Improving an antibody Fv against a DUF427 domain-containing protein

The target is a DUF427 domain-containing protein: MTQTGEKLTIRDARTGRTIAEARADQYQKVEGNWYIDPAAVEQRVLKTTAHEYRCPYKGRCFYVDFEDGGDRTERVAWIYDDPKPGWEHIKGQYGFYAGETAAKFGKTREDARP

The starting binder has a heavy chain (HC) and a light chain (LC), each numbered sequentially: VH: EVQLVESGGGLVQPGKSLKLSCEASGFDLEYYIMHWVRQAPGRGLESVAYIIGKRGFTKYADAVKGRFTVSRDNAKNLLFLQMNILKSEDTAMYYCARLSIFSAYWGQGTMVTVSS VL: DIQMTQSPSSLPASLGDRVTINCQASQDISGQVNWYQQKPGKAPKLLIYYANNLADGVPSRFSGSGSGRDSSFTISSLESEDIGSYYCQQNYDYPLTFGPGTKLEIK

Predicted structure:
């Protein structure tokens, strides 16, 4: 039997390589997406880029690419290093697509949880 | 599938109050930013308020600040807009919406008419 | 607040025409604009997000562009079902604001 629904595993959609494995206390859902503590993320395969997006509510984020050996997937994640007031709880976490948004963009996928 | 259904609109006199409801299905409200957007007859769209799901953080347009309060009941998946001290310029169709940079889900709207 | 303007306010056009609607923000919004179509008596429908991306299920005859303060929306070949009002909306800062709308009419 698989572990309970508390564990969240995020994989690069193109290669299947694990990007994050998070316990329930290491992630949260914000605006329909996952925000995961850096300690639960395989940062060696991630590269923060200068490509930015401005959320009207959360402020500026930078997109993060997957890069492992010769394999690269653009914009698998994002990070808010200086979010607007009221959003301090996501500062420094890695944002990942979830649910229908993840399916739409095809950048990552998550393992099934019971 | 995502559905949003507003209710509670009607005819009301200036200075009175009205509470709108929005029932969400197909997703849990607490994980999304939810919006109230209004449209006066024959006019354009105007953002009124939003509430972020889990934390309950709220923001309001200047025209309604201090008069309107957005709230929700996460267990029943309901979003509310309490409208106090209504003015004739509040006359509009009120939409409940889940808006993001790449998707938008709107209810059908509920009409509020403020008239003596 | 960021003010949005649109031109033209009304646009009569013939079937098959290429039509363009322009939108300008009161400040730099880095082209962060969405476009909505609204039919009479109906809620708005998202057509274009983040300047130039088609929303799901939206026909390829619709397109957009934008940078800085300026954005535009184009229908490459007008069809009868395209009658309605079109709104730009900046997605750069709260409160989210909409353009005043463009009413598209088939001659």
């Amino acid at each position: 039997m698989t572990q309970t629904g508390e564990k969240l595993t995020i994989r690069d959609a193109r290669t299947g390589r694990t990007i994050a494995e998070a316990r329930a206390d290491q992630y949260q859902k914000v605006e329909g997406n996952w925000y995961i503590d850096p300690a639960a993320v395989e940062q060696r395969v991630l590269k923060t880029t200068a490509h930015e997006y401005r959320c009207p509510y959360k402020g500026r984020c930078f997109y993060v690419d997957f890069e492992d050996g010769g394999d690269r997937t653009e914009r698998v994640a994002w990070i808010y290093d200086d979010p607007k007031p009221g959003w301090e709880h996501i500062k420094g976490q890695y944002g990942f697509y979830a649910g229908e948004t993840a399916a739409k963009f095809g950048k990552t996928r998550e393992d099934a949880r019971p | 599938e995502v559905q949003l259904v507003e209710s509670g609109g009607g005819l009301v006199q200036p200075g009175k109050s009205l509470k709108l409801s929005c029932e969400a299905s197909g997703f849990d409200l607490e994980y999304y930013i939810m919006h109230w957007v209004r449209q006066a007859p024959g006019r354009g769209l105007e953002s009124v308020a939003y509430i972020i799901g889990k934390r309950g953080f709220t923001k309001y347009a200047d025209a309604v600040k201090g008069r309107f309060t957005v709230s929700r009941d996460n267990a029943k998946n309901l979003l509310f807009l309490q409208m106090n001290i209504l003015k004739s310029e509040d006359t509009a169709m009120y939409y409940c919406a889940r808006l993001s940079i790449f998707s938008a889900y709107w209810g059908q709207g509920t009409m509020v008419t403020v008239s003596s | 607040d960021i003010q949005m303007t649109q031109s033209p306010s009304s646009l009569p056009a013939s079937l098959g025409d290429r039509v363009t609607i322009n939108c300008q923000a009161s400040q730099d919004i880095s082209g962060q604009v969405n476009w909505y179509q609204q039919k009479p008596g109906k809620a708005p429908k998202l057509l274009i997000y983040y300047a130039n991306n088609l929303a799901d299920g939206v026909p390829s005859r619709f397109s957009g562009s934008g940078s800085g303060r300026d954005s535009s929306f184009t229908i490459s070949s007008l069809e009868s079902e395209d009658i309605g009002s079109y709104y730009c909306q900046q997605n750069y800062d709260y409160p989210l604001t909409f353009g005043p709308g463009t009413k598209l009419e088939i001659k």

Every structure and binding change described here is a computational prediction, not a measurement.

1. Q: HC Y32 rests against target E31 and G32, while LC Q32 touches target Y53 and R54 and hydrogen-bonds to the latter's backbone. What is the expected binding outcome of HC Y32->K with LC Q32->D? A: Probably greatly diminished binding, so the starting design remains the reference. The variant cannot be placed reliably on the target. Losing the ring or the amide could be responsible, as could either new charge.

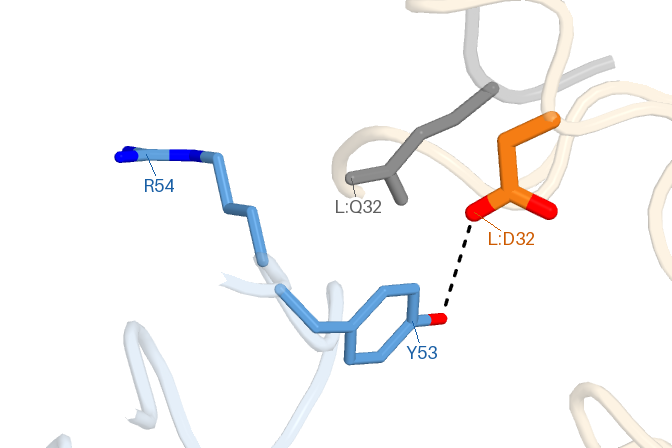
LC Q32->D beside target Y53 and R54, with the old side chain in gray, the new one in orange and target residues in blue. These views use one predicted model apiece and draw its polar contacts as dashes; the text counts only contacts that most of the models share.

2. Q: LC L96, in CDR-L3, sits against target P56 and Y57. Would the binder be predicted to bind better or worse after LC L96->Y? A: Far worse, apparently, and the leucine stays. No convincing bound arrangement emerges. Tyrosine is longer and more rigid than leucine, so it may not fit the space beside these target rings.

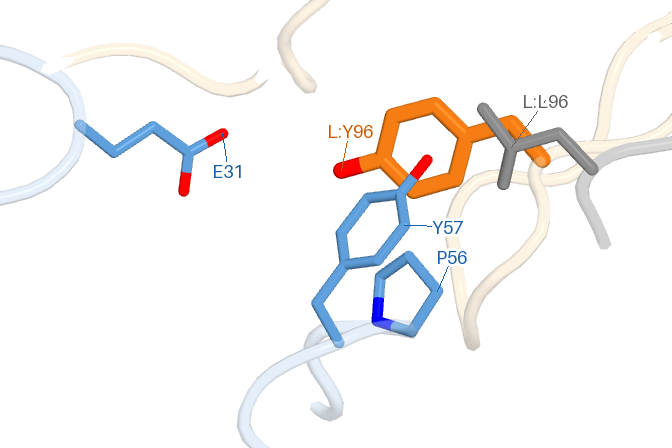
LC L96->Y, overlaid on the reference pose, with target E31, P56 and Y57.

3. Q: HC Y32 contacts target E31 and G32, and HC R55 grazes target G86. HC Y32->G with HC R55->F: keep or toss, binding-wise? A: Toss; predicted binding worsens sharply, and the modelled complex is uncertain. Glycine removes the side chain and can loosen a loop. Both variants lacking HC Y32 fare badly, which suggests that the ring matters, although neither changes it alone.

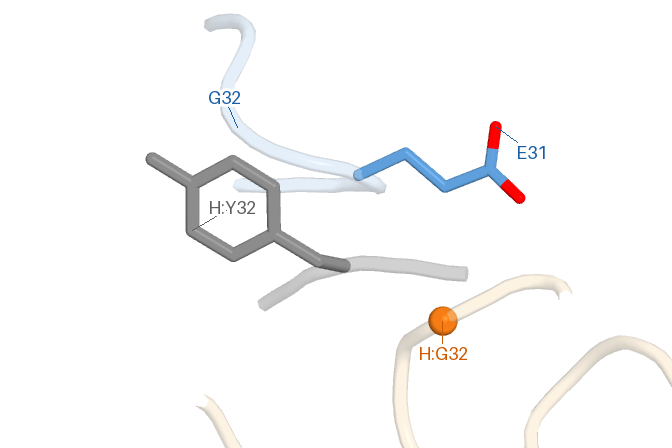
HC Y32->G beside target E31 and G32.

4. Q: In CDR-H1, HC Y31 leans on target K29 and makes backbone-to-backbone hydrogen bonds with target E31 and G32. HC I33 touches target E31, Y57 and W87. What's the likely effect of HC Y31->E with HC I33->V? A: Likely a gain in binding, and this variant becomes the reference. The glutamate keeps the contact with target K29 and the backbone bond to target E31, though not the bond to G32. Valine keeps isoleucine's partners, and the HC L99 backbone gains a hydrogen bond to target Y57. An acid near a lysine may help, as may the smaller side chain at HC 33, but their effects cannot be separated.

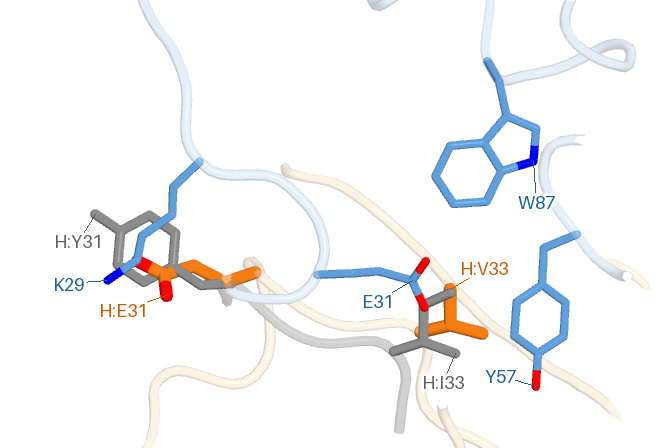
HC Y31->E and HC I33->V with target K29, E31, Y57 and W87.

5. Q: HC I101, in CDR-H3, lies against target Y53. Does the HC I101->F variant show enhanced predicted affinity over the reference? A: Yes, enhanced, and the substitution is carried forward. Phenylalanine reaches both Y53 and F105 on the target, so the larger ring probably fills the space between them better. Elsewhere, HC I52 picks up target E31 and Y57, LC N91 hydrogen-bonds to target Y53, and HC L99 loses its backbone bond.

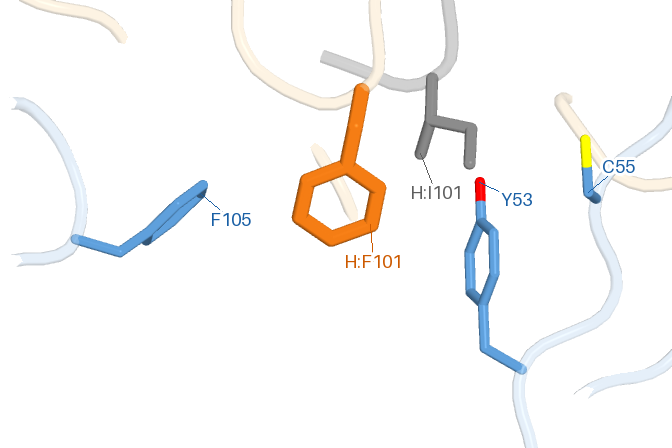
HC I101->F among target Y53, C55 and F105.

6. Q: HC I52 touches target E31, Y57 and W87, HC S103 only brushes target E100, and LC S30 has no consistent partner. LC Q32 contacts target Y53 and R54, bonding to the latter's backbone. Is predicted binding lost with HC I52->T, HC S103->R, LC S30->Y and LC Q32->I? A: No, it's gained, and all four enter the reference. HC R103 forms a salt bridge with target E100, LC Y30 and LC I32 lie against target R54, and HC T52 keeps only target W87. The HC L99 bond returns, while LC N91 and LC Y92 lose hydrogen bonds to target Y53 and R54, respectively. The charge pair and the packing around the target's arginine plausibly outweigh the losses, but no single substitution can claim the credit.

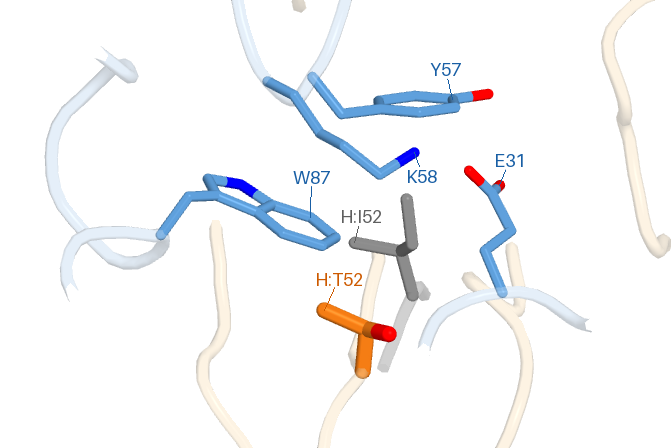
HC I52->T with target E31, Y57, K58 and W87.

7. Q: LC Y50, in CDR-L2, rests on target Y53 and hydrogen-bonds to the backbone of target R54. What is the expected binding outcome of LC Y50->F? A: Probably much weaker binding, so tyrosine is retained. The ring still meets target Y53, but the hydrogen bond goes with the hydroxyl, and LC Y30 loses contact with target R54. The hydroxyl seems to anchor this part of the interface.

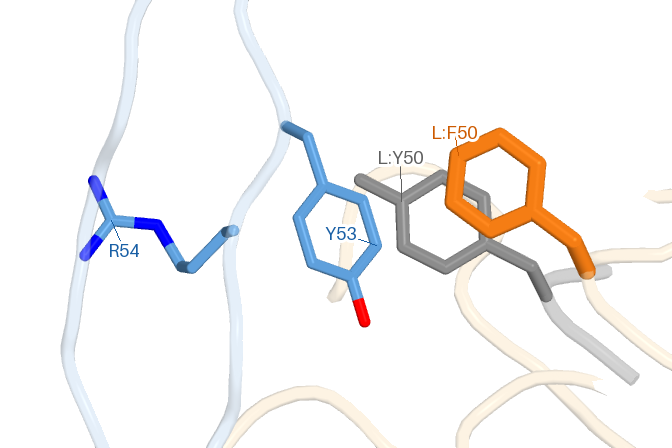
LC Y50->F beside target Y53 and R54.

8. Q: HC F57, in CDR-H2, lies over target G86. Would the binder be expected to bind better or worse after HC F57->I? A: Neither, it should be similar, and the reference is unchanged. Isoleucine touches the same glycine, which suggests that this simple surface contact does not need an aromatic ring.

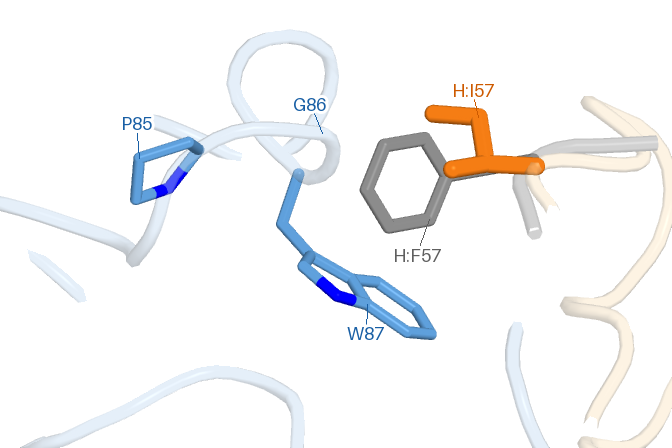
HC F57->I near target P85, G86 and W87.

9. Q: HC E31 touches target K29 and shares a backbone hydrogen bond with target E31. HC E31->D: keep or toss, binding-wise? A: Either. Predicted binding is essentially unaffected, and the reference keeps its glutamate. The shorter aspartate gives up the contact with target K29 but retains the backbone bond and the negative charge, which may matter more than reach.

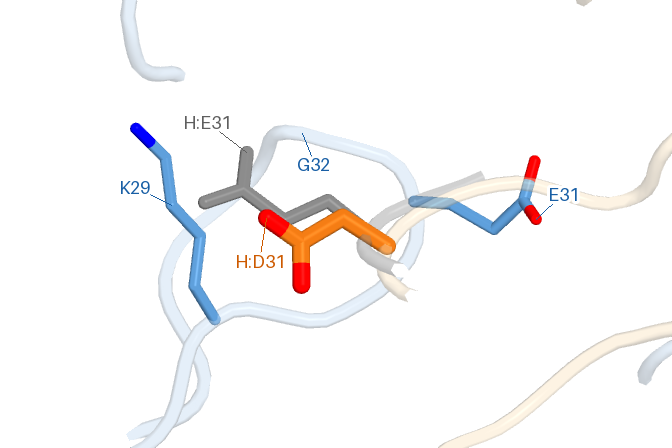
HC E31->D with target K29, E31 and G32.

10. Q: HC F101 spans target Y53 and F105, and HC Y105 skims target E100. LC D93 forms a salt bridge with target K84, and LC L96 meets target P56 and Y57. What's the likely effect of HC F101->L, HC Y105->A, LC D93->T and LC L96->D? A: Likely a large loss in binding, so none is adopted. There is no dependable structure to inspect. Removing rings, breaking a charge pair and putting an acid into a nonpolar contact could each contribute.

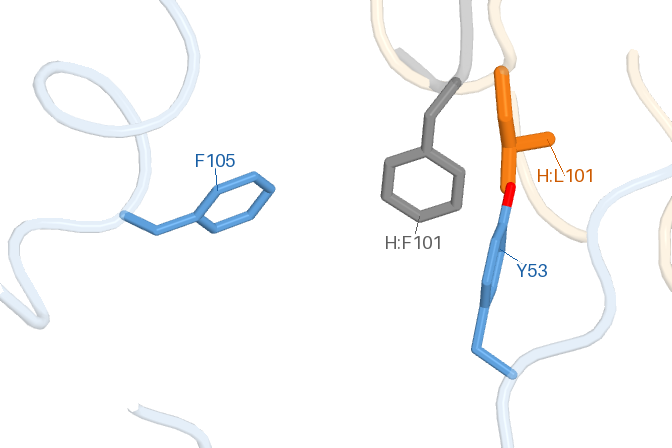
HC F101->L, overlaid on the reference pose, with target Y53 and F105.

11. Q: HC F57 touches target G86, HC F101 contacts target Y53 and F105, LC I32 lies along target R54, and LC D93 pairs with target K84. Does the variant with HC F57->Y, HC F101->D, LC I32->K and LC D93->S show enhanced predicted affinity over the reference? A: No, greatly diminished, and it is set aside. Its position on the target is unresolved. Plausible causes include an acid between aromatic rings, a lysine beside the target's arginine, and the missing salt bridge.

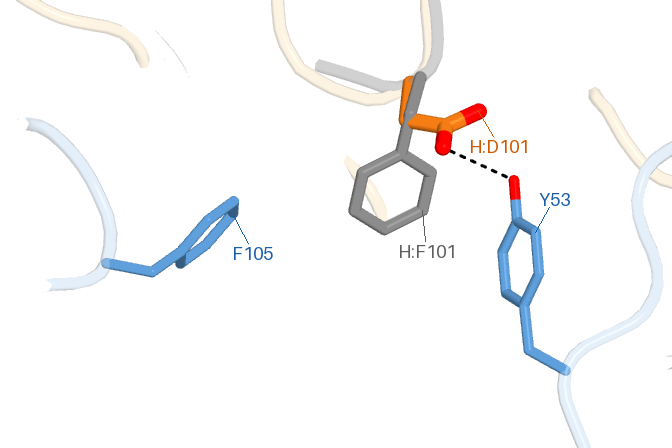
HC F101->D beside target Y53 and F105.

12. Q: HC R98 forms a salt bridge with target E100, and HC F102 covers target E100, T101, K104 and F105. LC Y92 touches target R54, and LC L96 touches target P56 and Y57. Is predicted binding lost with HC R98->T, HC F102->A, LC Y92->R and LC L96->F? A: Yes, it declines steeply, and the reference stands. Without a trustworthy complex, the cause is open. A ring at LC 96 may crowd the site, as suspected in variant 2, but this variant also removes a charge pair, trims a broad contact and brings positive charge near target R54.

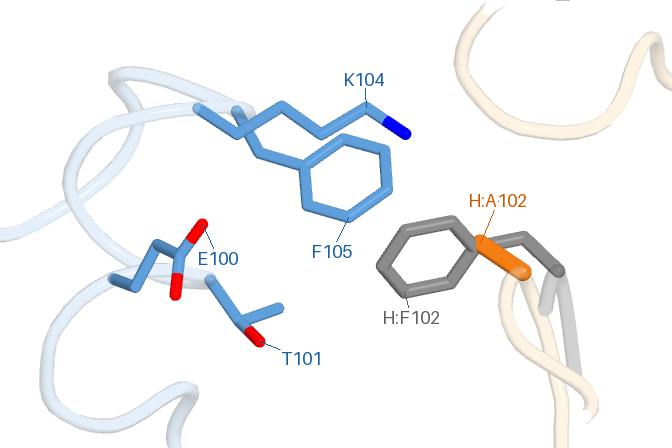
HC F102->A with target E100, T101, K104 and F105.

13. Q: LC Y49, a framework residue, makes only glancing contact with target K104. What is the expected binding outcome of LC Y49->M? A: Probably diminished binding, so the tyrosine stays. Methionine finds no lasting target partner, and HC F102 loses target F105 while HC F101 gains target T101. The tyrosine may therefore act indirectly, by helping to position CDR-H3.

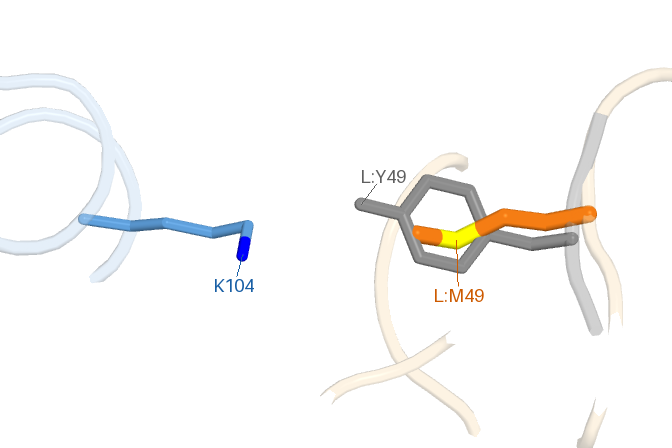
LC Y49->M near target K104.

14. Q: HC E31 sits against target K29, with its backbone bonded to that of target E31. Would the binder be predicted to bind better or worse after HC E31->K? A: Much worse, apparently, and the substitution is dropped. The variant has no well-defined binding mode. Repulsion from target K29 is a reasonable inference, since tyrosine, glutamate and aspartate are all accommodated here.

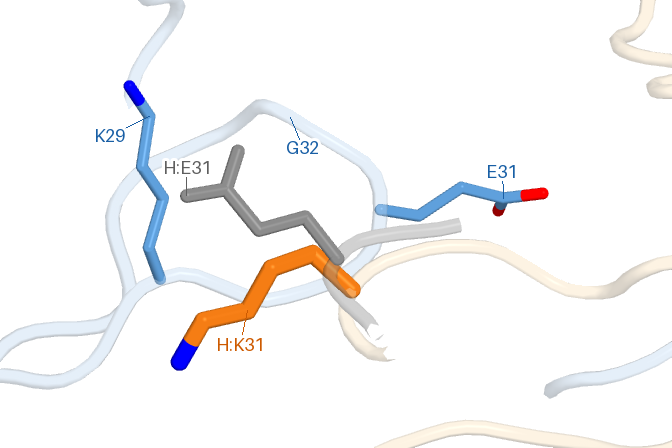
HC E31->K, overlaid on the reference pose, with target K29, E31 and G32.

15. Q: LC Y94, in CDR-L3, lightly contacts target P56. LC Y94->V: keep or toss, binding-wise? A: Keep; predicted binding improves, making this variant the reference. Valine settles against target Y57, which HC V33, HC H35 and LC L96 also touch. A compact, branched side chain seems to fit beside that ring better than tyrosine does.

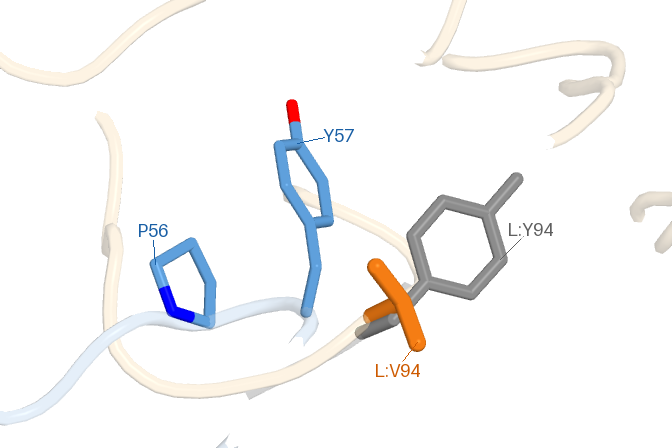
LC Y94->V beside target P56 and Y57.

16. Q: HC F102 lies along a target helix, touching its E100, T101, K104 and F105. What's the likely effect of HC F102->D? A: Likely no real change in binding, and the reference keeps phenylalanine. Aspartate still touches target F105 and forms a salt bridge with target K104, while HC R103 comes close to that same positive charge. The new attraction may roughly offset the lost packing and added repulsion.

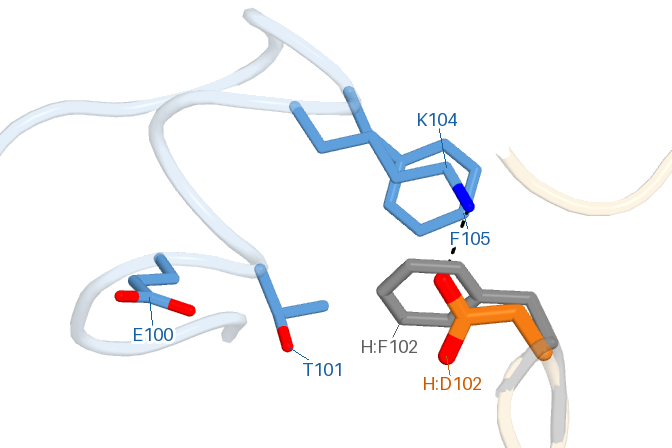
HC F102->D with target E100, T101, K104 and F105.

17. Q: HC R55 now rests against target H89 and hydrogen-bonds to it. Does the HC R55->Q variant show enhanced predicted affinity over the reference? A: No, comparable, so arginine remains. Glutamine still touches target H89 but bonds to the backbone of target G86 instead. The exchange appears even, suggesting that positive charge is not required here.

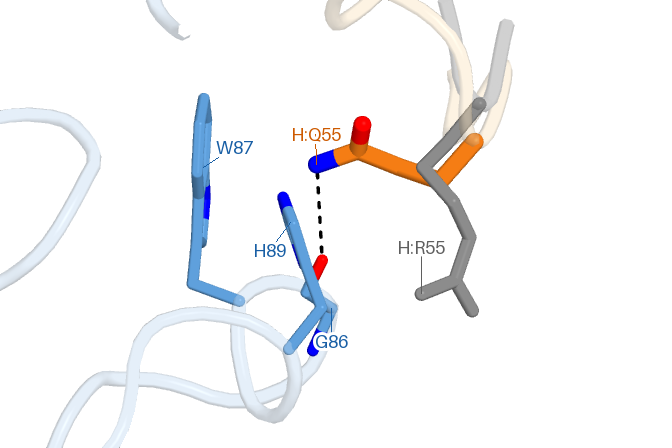
HC R55->Q near target G86, W87 and H89.

The best design overall is variant 15, which is predicted to bind far better than the start, with a confidently modelled interface. It carries HC Y31->E, I33->V, I52->T, I101->F and S103->R, together with LC S30->Y, Q32->I and Y94->V.

Its sequence is: VH: EVQLVESGGGLVQPGKSLKLSCEASGFDLEEYVMHWVRQAPGRGLESVAYITGKRGFTKYADAVKGRFTVSRDNAKNLLFLQMNILKSEDTAMYYCARLSFFRAYWGQGTMVTVSS VL: DIQMTQSPSSLPASLGDRVTINCQASQDIYGIVNWYQQKPGKAPKLLIYYANNLADGVPSRFSGSGSGRDSSFTISSLESEDIGSYYCQQNYDVPLTFGPGTKLEIK

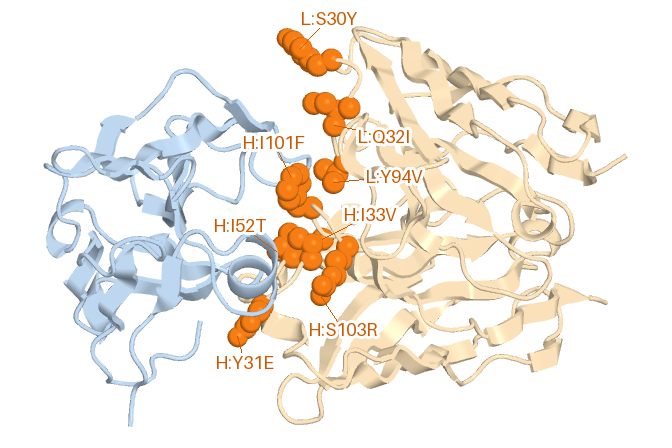
The whole final complex, with the target in pale blue, the binder in pale orange and side chains that differ from the start as orange spheres.

What does this target want from a binder? Around target P56 and Y57, the predictions favor modestly sized nonpolar side chains, as in HC V33, LC V94 and LC L96, with HC H35 and the HC L99 backbone hydrogen-bonding to the tyrosine. At target Y53 they favor aromatics: HC F101 also reaches target F105, and LC Y50 offers its hydroxyl to the backbone of target R54. LC Y30 and LC I32 flank that arginine, though their individual value is untested.

The favored design also matches the target's charges, with HC R98 and HC R103 at target E100, LC D93 at target K84, LC D56 at target K104, and an acid at HC 31 near target K29. There is some freedom at HC 55, 57 and 102, where glutamine, isoleucine and aspartate, respectively, leave predicted binding about the same.

The predictions argue against lysine at HC 31, a bulky ring at LC 96, removing the LC Y50 hydroxyl, and methionine in place of LC Y49. Replacing HC Y32 or LC D93, or putting a charge at HC 101, LC 32 or LC 96, also looks risky, although that evidence comes only from combined substitutions.